The target was the addiction module antidote protein of the HigA family, from Bacteroidota.

Target sequence: MSTYKVIGNDGRELRPAFPTHPGEVLEMELEARELKKSSFAMDLRMYPSHFSDILKGRRGISAAIALKLEKALGIDAAFWLRMQMDYDLAIERQKLVEA

Starting nanobody, numbered sequentially along the chain: EVQLVESGGGLVQPGGSLRLSCAASGGTIYNSIMGWFRQAPGKEREFVAAIIERYGYTAYADSVKGRFTISADNSKNTAYLQMNSLKPEDTAVYYCAKDRPGGGRDWGQGTLVTVSS

In silico complex, binder last:
Amino acid sequence: MSTYKVIGNDGRELRPAFPTHPGEVLEMELEARELKKSSFAMDLRMYPSHFSDILKGRRGISAAIALKLEKALGIDAAFWLRMQMDYDLAIERQKLVEA
Amino acid sequence: EVQLVESGGGLVQPGGSLRLSCAASGGTIYNSIMGWFRQAPGKEREFVAAIIERYGYTAYADSVKGRFTISADNSKNTAYLQMNSLKPEDTAVYYCAKDRPGGGRDWGQGTLVTVSS
């Protein structure tokens, strides 16, 4: 039951929030633009189930998908990939602490 | 156990400005999606703006672009919505929201903004 903690000067635990999966940002963008999930998936030439997995955080955003999102939404591919990298590392670090 | 408390709502004349605050407790907002939504009487709750401070990400509904600015101050764990050039159509209860890892959204209690002569 070991955890890595950062303790502040007042003795309280300081914990950063778990990083957001980029699929959550993608869902927010669709909401903001009033775009339907199924129609958007088809515009990306992507199976709806694959797209749904990305939105739910079950599947990552690859470089190829990040470039499709850049073209469709005008949001840099690097943004999507940086978020995905931070999320993947957080998941793996959590496994090391909980093992 | 994230709690969100909105403040700054009130009555303002058309063309006026207000700044809403959303103070968060129980976790940092730095790498979270923080959002503002609003609900006018008889209408569905609608998206207004979102920010992720860590990535420099912001998004706005078309109806508020150029008039509203979302920002965050990590030292105060607070998100802000600066509302300029307010119109009667902006009258609504404004809600702060924070997305949870893995899905779901925490909501504040709401703060009323009334834009009227």

Every structure and every effect on binding described here was predicted by computer, and none was measured.

The first trial changed proline 101 to phenylalanine in the binder's CDR3, where the proline lay against the target's Phe18. The variant underperformed the starting design badly in silico. It could not be placed on the target with confidence, so the cause was uncertain, but the larger ring may not have fitted, or the loop may have needed proline's stiffness.

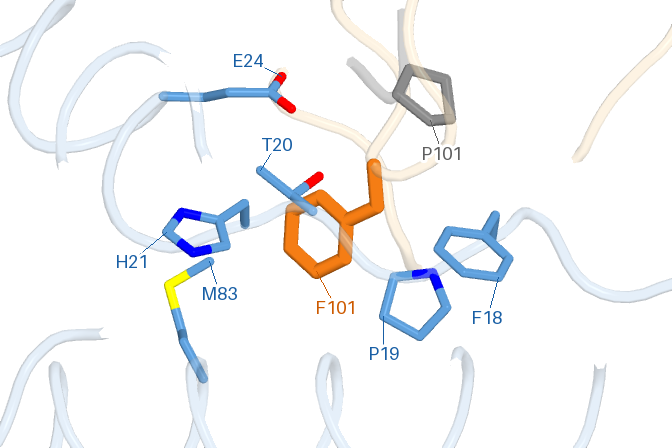
Proline 101 to phenylalanine, overlaid on the starting pose near target Phe18, with the old side chain gray, the new one orange and target residues blue. In every panel, a dashed line is a polar contact in that particular model; the description keeps to bonds found in a majority of the models.

Trial two combined tyrosine 57 to alanine in CDR2 with glycine 103 to valine in CDR3. The tyrosine had rested on the target's Val25, Glu29 and Phe79 and hydrogen-bonded to Glu29, while the glycine had no lasting contact. Together the replacements were expected to hurt severely. No reliable pose emerged. Losing the ring was a plausible cause, though the valine could also have disturbed CDR3.

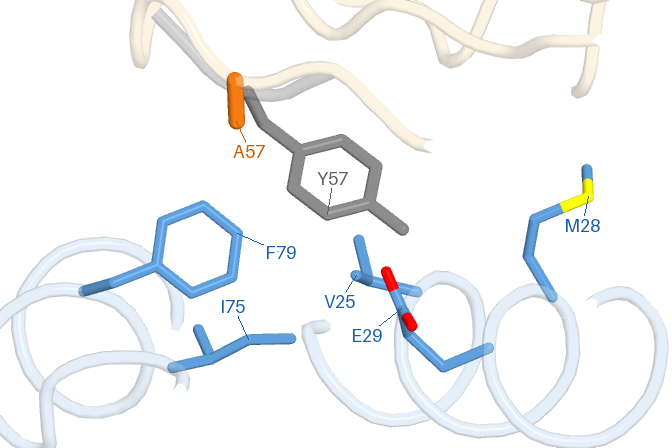
Tyrosine 57 to alanine, overlaid on the starting pose near target Val25, Glu29 and Phe79.

Trial three changed asparagine 31 to serine in CDR1. Asn31 had hydrogen-bonded to the backbone of target Ala17 and, through its own backbone, to target Thr20. In silico, the variant underperformed by a wide margin, and the starting design remained the incumbent. The placement was uncertain, perhaps because the shorter serine could not reach Ala17 and this design had little support to spare.

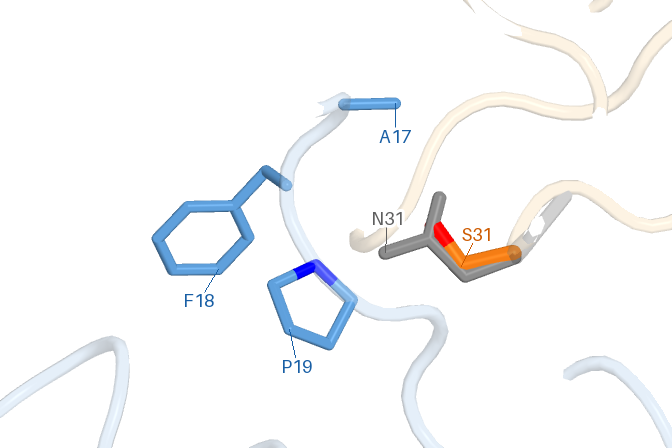
Asparagine 31 to serine, overlaid on the starting pose near target Ala17, Phe18 and Pro19.

Trial four paired isoleucine 33 to leucine in CDR1 with aspartate 99 to asparagine in CDR3. The isoleucine had touched the target's Thr20, Glu24 and Val25, and the aspartate had sat close to the likewise negative Glu24. This pair outperformed the incumbent in silico and took its place. Leu33 met Glu24, Val25 and Met28, while Asn99 only grazed Glu24 and Met28. Relief of charge repulsion and a better hydrophobic fit were both plausible, and the trial could not separate them.

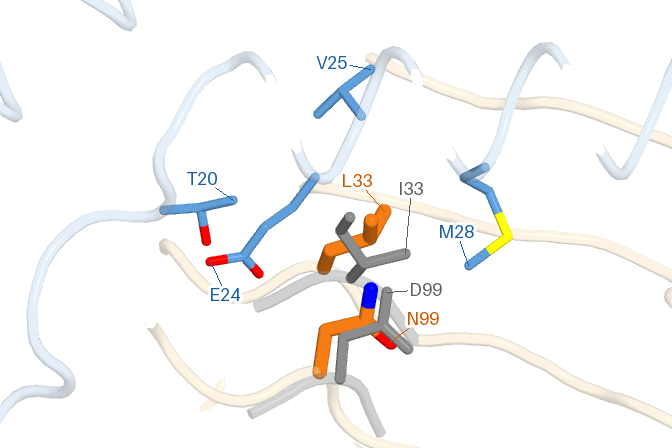
Isoleucine 33 to leucine and aspartate 99 to asparagine, with target Thr20, Glu24, Val25 and Met28.

In trial five, the replacement was glycine 26 to alanine, at a CDR1 position that had just brushed target Arg15. It was expected to help, and it was carried forward. The alanine itself only skimmed target Leu14, but the binder's Thr28 and framework Asn77 both gained contact with target Val6. Since alanine restricts the backbone more than glycine does, it may have settled the loop against the target's N-terminal stretch.

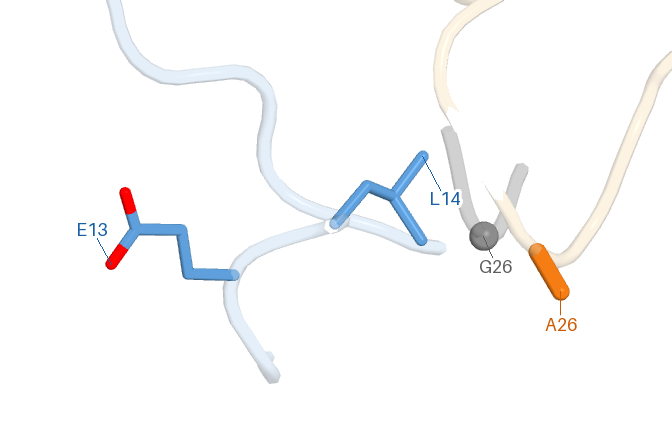
Glycine 26 to alanine, with target Glu13 and Leu14.

Trial six changed leucine 33 to glutamate, where the leucine had leaned on the target's Glu24 and Met28. The variant greatly underperformed in silico. Glu33 reached Val25 and Met28, but the binder's Thr28, Ala50 and Ile52 lost their contacts with target Leu14, Met28 and Met83, respectively. A negative charge probably sat poorly on this hydrophobic patch, especially with Glu24 nearby.

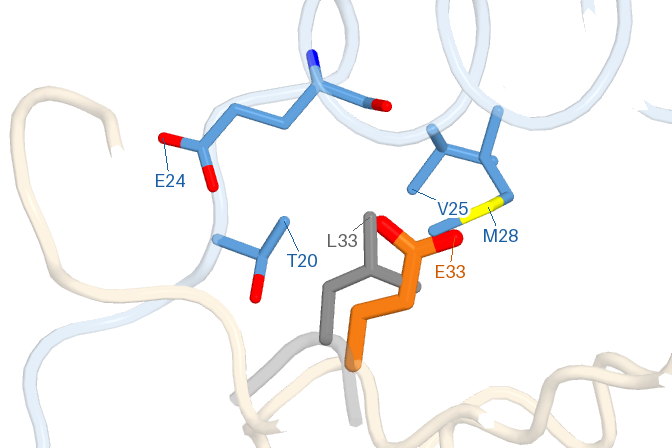
Leucine 33 to glutamate, with target Thr20, Glu24, Val25 and Met28.

Trial seven tried alanine 59 to proline, at a CDR2 position in faint contact with target Glu29. The two designs performed about equally in silico, so the incumbent stayed. Proline touched Glu29 just as lightly. Elsewhere, the binder's Pro101 gained contact with target Phe18 while its Ile52 left target Met83. Position 59 seemed too peripheral for this swap to matter much.

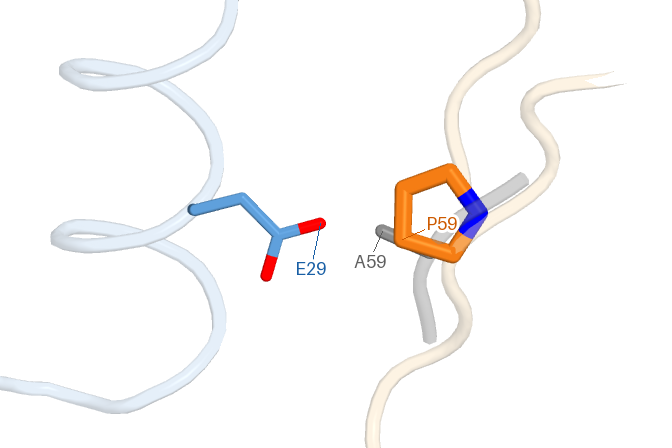
Alanine 59 to proline, with target Glu29.

Trial eight changed tyrosine 57 to aspartate, exchanging the ring that covered the target's Val25 and Phe79 and hydrogen-bonded to its Glu29. This was expected to hurt a great deal. The prediction gave no dependable pose. Aspartate offered little surface for the hydrophobic residues and would have brought a negative charge toward Glu29, and either could have contributed.

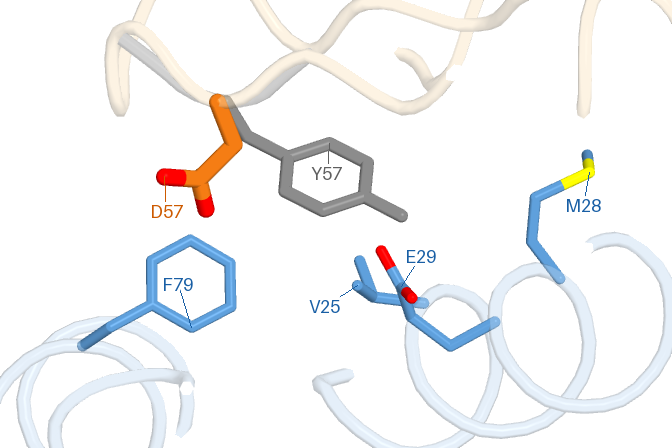
Tyrosine 57 to aspartate, overlaid on the incumbent's pose near target Val25, Glu29 and Phe79.

Trial nine changed tyrosine 55 to lysine in CDR2. This tyrosine had nestled among the target's Phe79, Arg82, Met83 and Asp86, with a hydrogen bond to Asp86. The variant underperformed heavily in silico. Lysine formed a salt bridge with Asp86 and kept Met83, but gave up Phe79 and Arg82. The binder's Thr28 and Ile52 also lost contacts, although Pro101 gained one. A favorable charge pair apparently could not make up for the ring's broad packing.

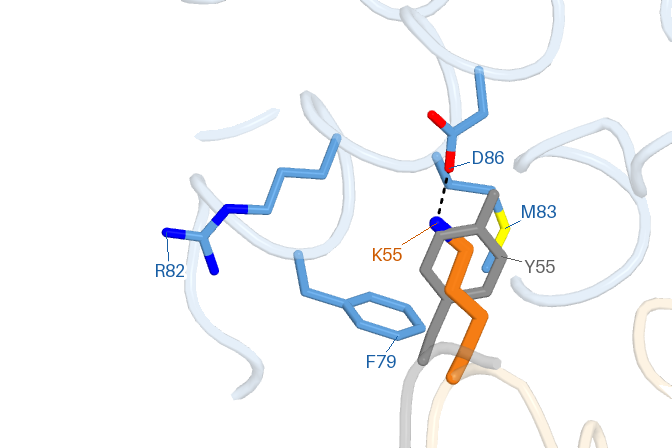
Tyrosine 55 to lysine, with target Phe79, Arg82, Met83 and Asp86.

Trial ten joined alanine 26 to tryptophan with isoleucine 52 to tyrosine. The alanine had grazed target Leu14, and the CDR2 isoleucine had touched target Thr20 and Met83. The pair was expected to make little difference and was not kept. Trp26 found no stable partner, while Tyr52 hydrogen-bonded to Thr20 and lay against Thr20 and Val25. Binder Pro101 picked up target Phe18, but CDR1 lost its hydrogen bonds to the backbone of target Arg15 and Ala17, and its contact with Pro16. Gains and losses may have cancelled.

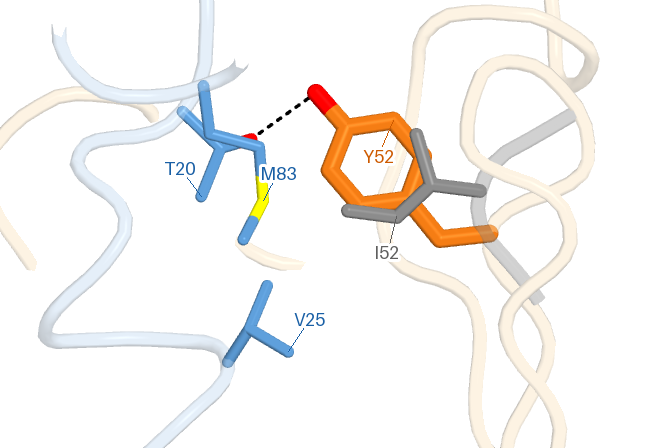
Isoleucine 52 to tyrosine, with target Thr20, Val25 and Met83.

Trial eleven changed tyrosine 55 to leucine and tyrosine 57 to threonine. Between them, these rings had covered the target's Val25, Phe79, Arg82 and Met83 and hydrogen-bonded to Asp86 and Glu29. In silico, the result drastically underperformed the incumbent. No convincing complex was predicted, likely because so much aromatic surface went along with both phenolic hydroxyls, though each replacement's share was unknown.

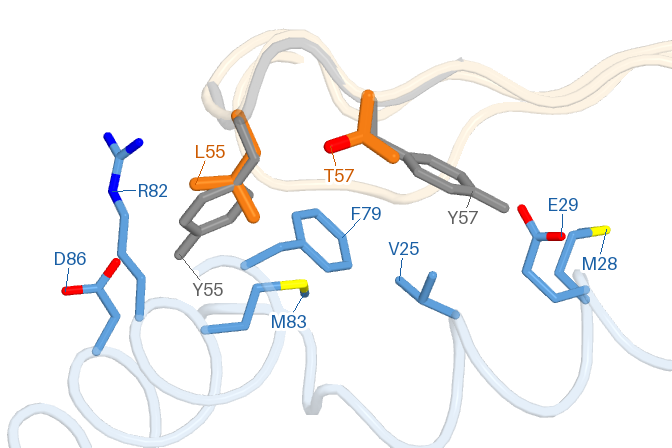
Tyrosine 55 to leucine and tyrosine 57 to threonine, overlaid on the incumbent's pose near target Val25, Glu29, Phe79 and Asp86.

Trial twelve changed tyrosine 57 to histidine, putting a different ring where the tyrosine had met the target's Val25, Glu29 and Phe79. The replacement was expected to hurt severely. Its pose could not be established. Histidine is aromatic and can donate a hydrogen bond, but it is shorter and more polar, and it may have been unable to cover the hydrophobic residues while reaching Glu29.

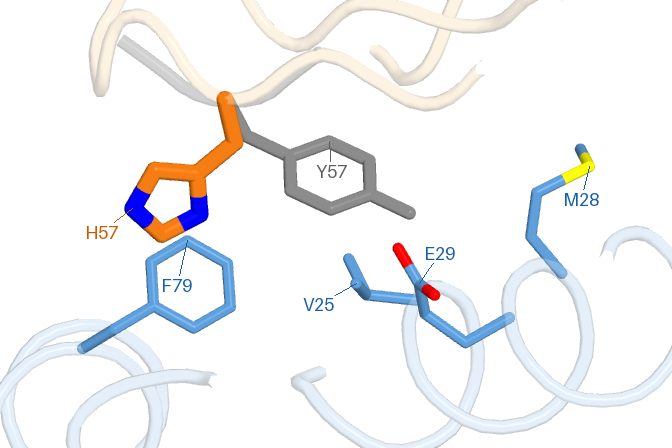
Tyrosine 57 to histidine, overlaid on the incumbent's pose near target Val25, Glu29 and Phe79.

Trial thirteen took tyrosine 55 to valine, again at the site formed by the target's Phe79, Arg82, Met83 and Asp86. The variant underperformed in silico, though less severely than the lysine had. Valine held only Phe79, and binder Ile52 came away from target Met83. A small hydrophobic side chain seemed to fill just part of the site, and it could offer Asp86 no hydrogen bond.

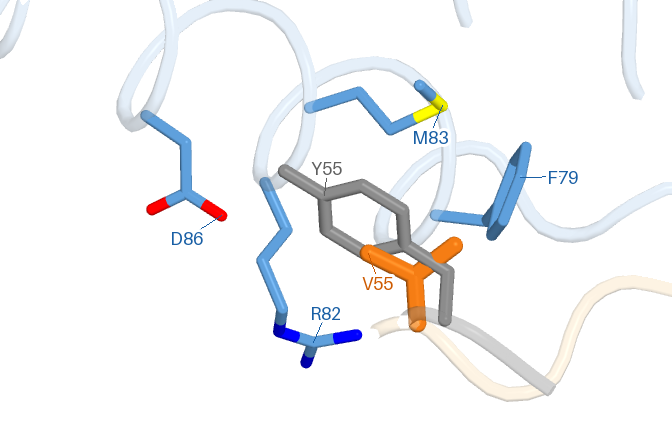
Tyrosine 55 to valine, with target Phe79, Arg82, Met83 and Asp86.

Trial fourteen changed leucine 33 to isoleucine and asparagine 99 to aspartate, restoring the starting residues. Leu33 had rested on the target's Glu24 and Met28, which Asn99 had only brushed. The reversal was expected to hurt, and it was dropped. Ile33 returned to Thr20, Glu24 and Val25, and Asp99 again faced Glu24. A new hydrogen bond from the backbone of binder Gly102 to Glu24 evidently did not compensate. This agreed with trial four, but still left open which replacement mattered more.

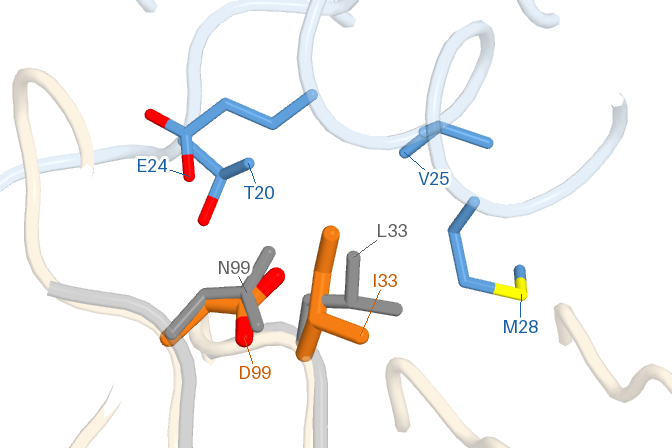
Leucine 33 to isoleucine and asparagine 99 to aspartate, with target Thr20, Glu24, Val25 and Met28.

Trial fifteen revisited asparagine 31 to serine, now in the incumbent carrying Ala26, Leu33 and Asn99. As before, the asparagine had hydrogen-bonded to the target's Ala17 and Thr20. The variant roughly matched the incumbent in silico and was not adopted. Serine lost the Ala17 bond but kept the backbone bond to Thr20, and binder Pro101 gained target Phe18. The contrast with trial three suggested that a design better supported elsewhere could spare the asparagine side chain.

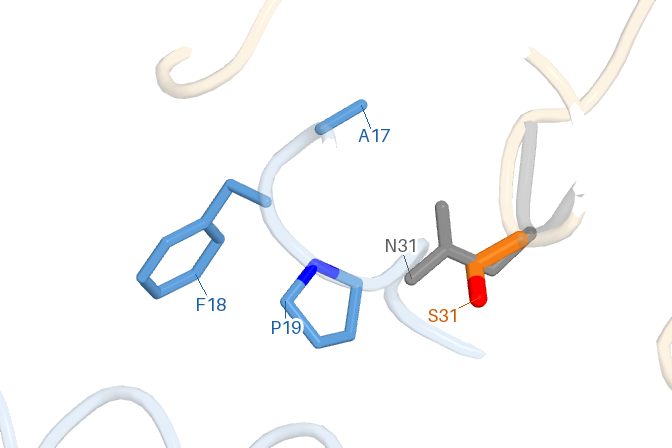
Asparagine 31 to serine, with target Ala17, Phe18 and Pro19.

Trial sixteen changed alanine 50 to tyrosine in CDR2, where the methyl group had sat against target Met28. The incumbent outperformed this variant in silico. Yet Tyr50 kept Met28, added Val25 and hydrogen-bonded to Glu29. Binder Arg54 also gained packing against target Asp86, while binder Thr28 lost target Leu14. The contacts did not explain the result, although crowding was a possibility.

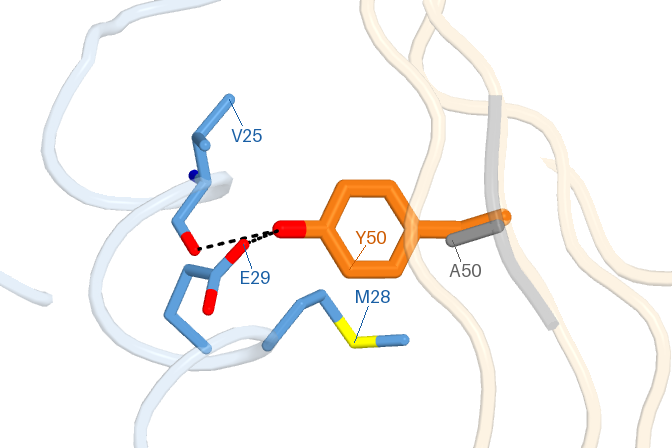
Alanine 50 to tyrosine, with target Val25, Met28 and Glu29.

In trial seventeen, the replacement was isoleucine 52 to leucine, at the position touching the target's Thr20 and Met83. This variant outperformed the incumbent in silico and succeeded it. Leucine kept the same partners, and the binder's framework Phe37 lost contact with target Met28, so the contacts gave no clear reason for the gain. Moving the branch farther from the backbone may have allowed a more comfortable fit.

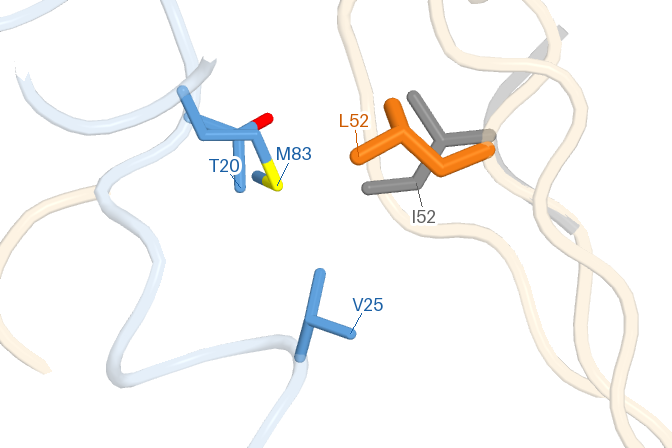
Isoleucine 52 to leucine, with target Thr20, Val25 and Met83.

Trial eighteen combined glycine 27 to leucine in CDR1 with tyrosine 57 to glycine. Gly27 had skimmed the target's Leu14 and Arg15, while Tyr57 had covered Val25 and Phe79 and hydrogen-bonded to Glu29. The combination was expected to hurt greatly. Leu27 settled against Arg15 and Ala17, binder Ala26 gained a backbone hydrogen bond with Arg15, and binder Phe37 regained target Met28. Gly57, however, hardly reached Phe79. Given the earlier results at position 57, the missing tyrosine was the likelier cause, though it was not isolated here.

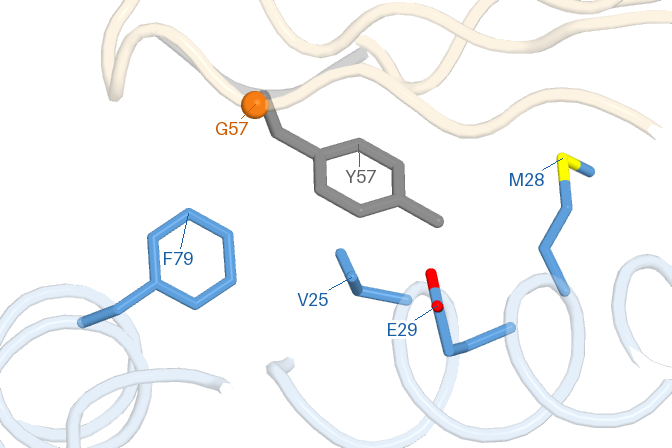
Tyrosine 57 to glycine, with target Val25, Met28, Glu29 and Phe79.

Trial nineteen changed alanine 50 to isoleucine, again opposite target Met28. The variant underperformed by a large margin in silico. Ile50 still touched Met28, and binder Phe47 gained target Glu31, but binder Phe37 lost Glu31, Leu52 lost target Met83, and Thr28 lost its hydrogen bond to target Ala17. As may have happened with tyrosine, extra bulk here seemed to nudge the binder out of position, with branching close to the backbone perhaps especially awkward.

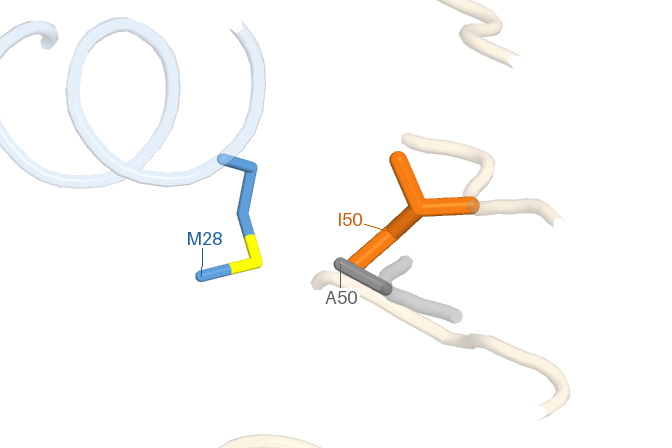
Alanine 50 to isoleucine, with target Met28.

The best design overall came from trial seventeen. It carried glycine 26 to alanine, isoleucine 33 to leucine, isoleucine 52 to leucine and aspartate 99 to asparagine. It far outperformed the starting design in silico, and its interface was predicted with confidence.

Final sequence: EVQLVESGGGLVQPGGSLRLSCAASAGTIYNSLMGWFRQAPGKEREFVAAILERYGYTAYADSVKGRFTISADNSKNTAYLQMNSLKPEDTAVYYCAKNRPGGGRDWGQGTLVTVSS

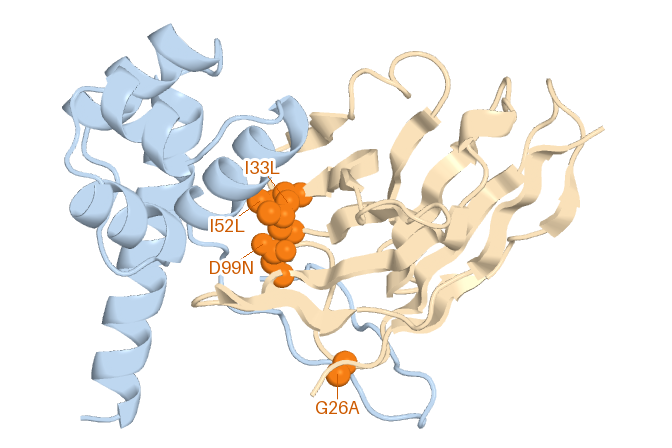
The whole final complex, with the target pale blue, the binder pale orange and the side chains that differ from the start as orange spheres.

Against this target, the predictions favored two CDR2 tyrosines above all, each combining a broad ring with a hydrogen bond to an acidic residue. Binder Tyr55 lay among the target's Phe79, Arg82 and Met83 and bonded to Asp86, while binder Tyr57 covered Val25 and Phe79 and bonded to Glu29. Every variant lacking either one underperformed in silico. Nearby, the predictions favored leucine at binder position 33, together with a neutral residue at 99, along the helix bearing Glu24, Val25 and Met28. They also favored leucine at 52 against target Thr20 and Met83, and a small alanine at 50 against Met28.

Around that core, the modelled design held the target's N-terminal stretch through binder Thr28, helped by framework residues 74, 75 and 77, with alanine preferred to glycine at 26. Binder position 31 supplied a backbone hydrogen bond to target Thr20, and its framework Phe37 and Phe47 lay on the helix around Met28, Glu31 and Ala32. Binder Arg54 and Arg105 formed salt bridges with target Asp86 and Glu31, although neither the arginines nor these framework residues were varied.

What the predictions disfavored was giving up either tyrosine, placing negative charge near target Glu24 or Glu29, enlarging binder position 50, and putting phenylalanine in place of binder Pro101. Even an added salt bridge or hydrogen bond was not expected to help when the surrounding fit suffered.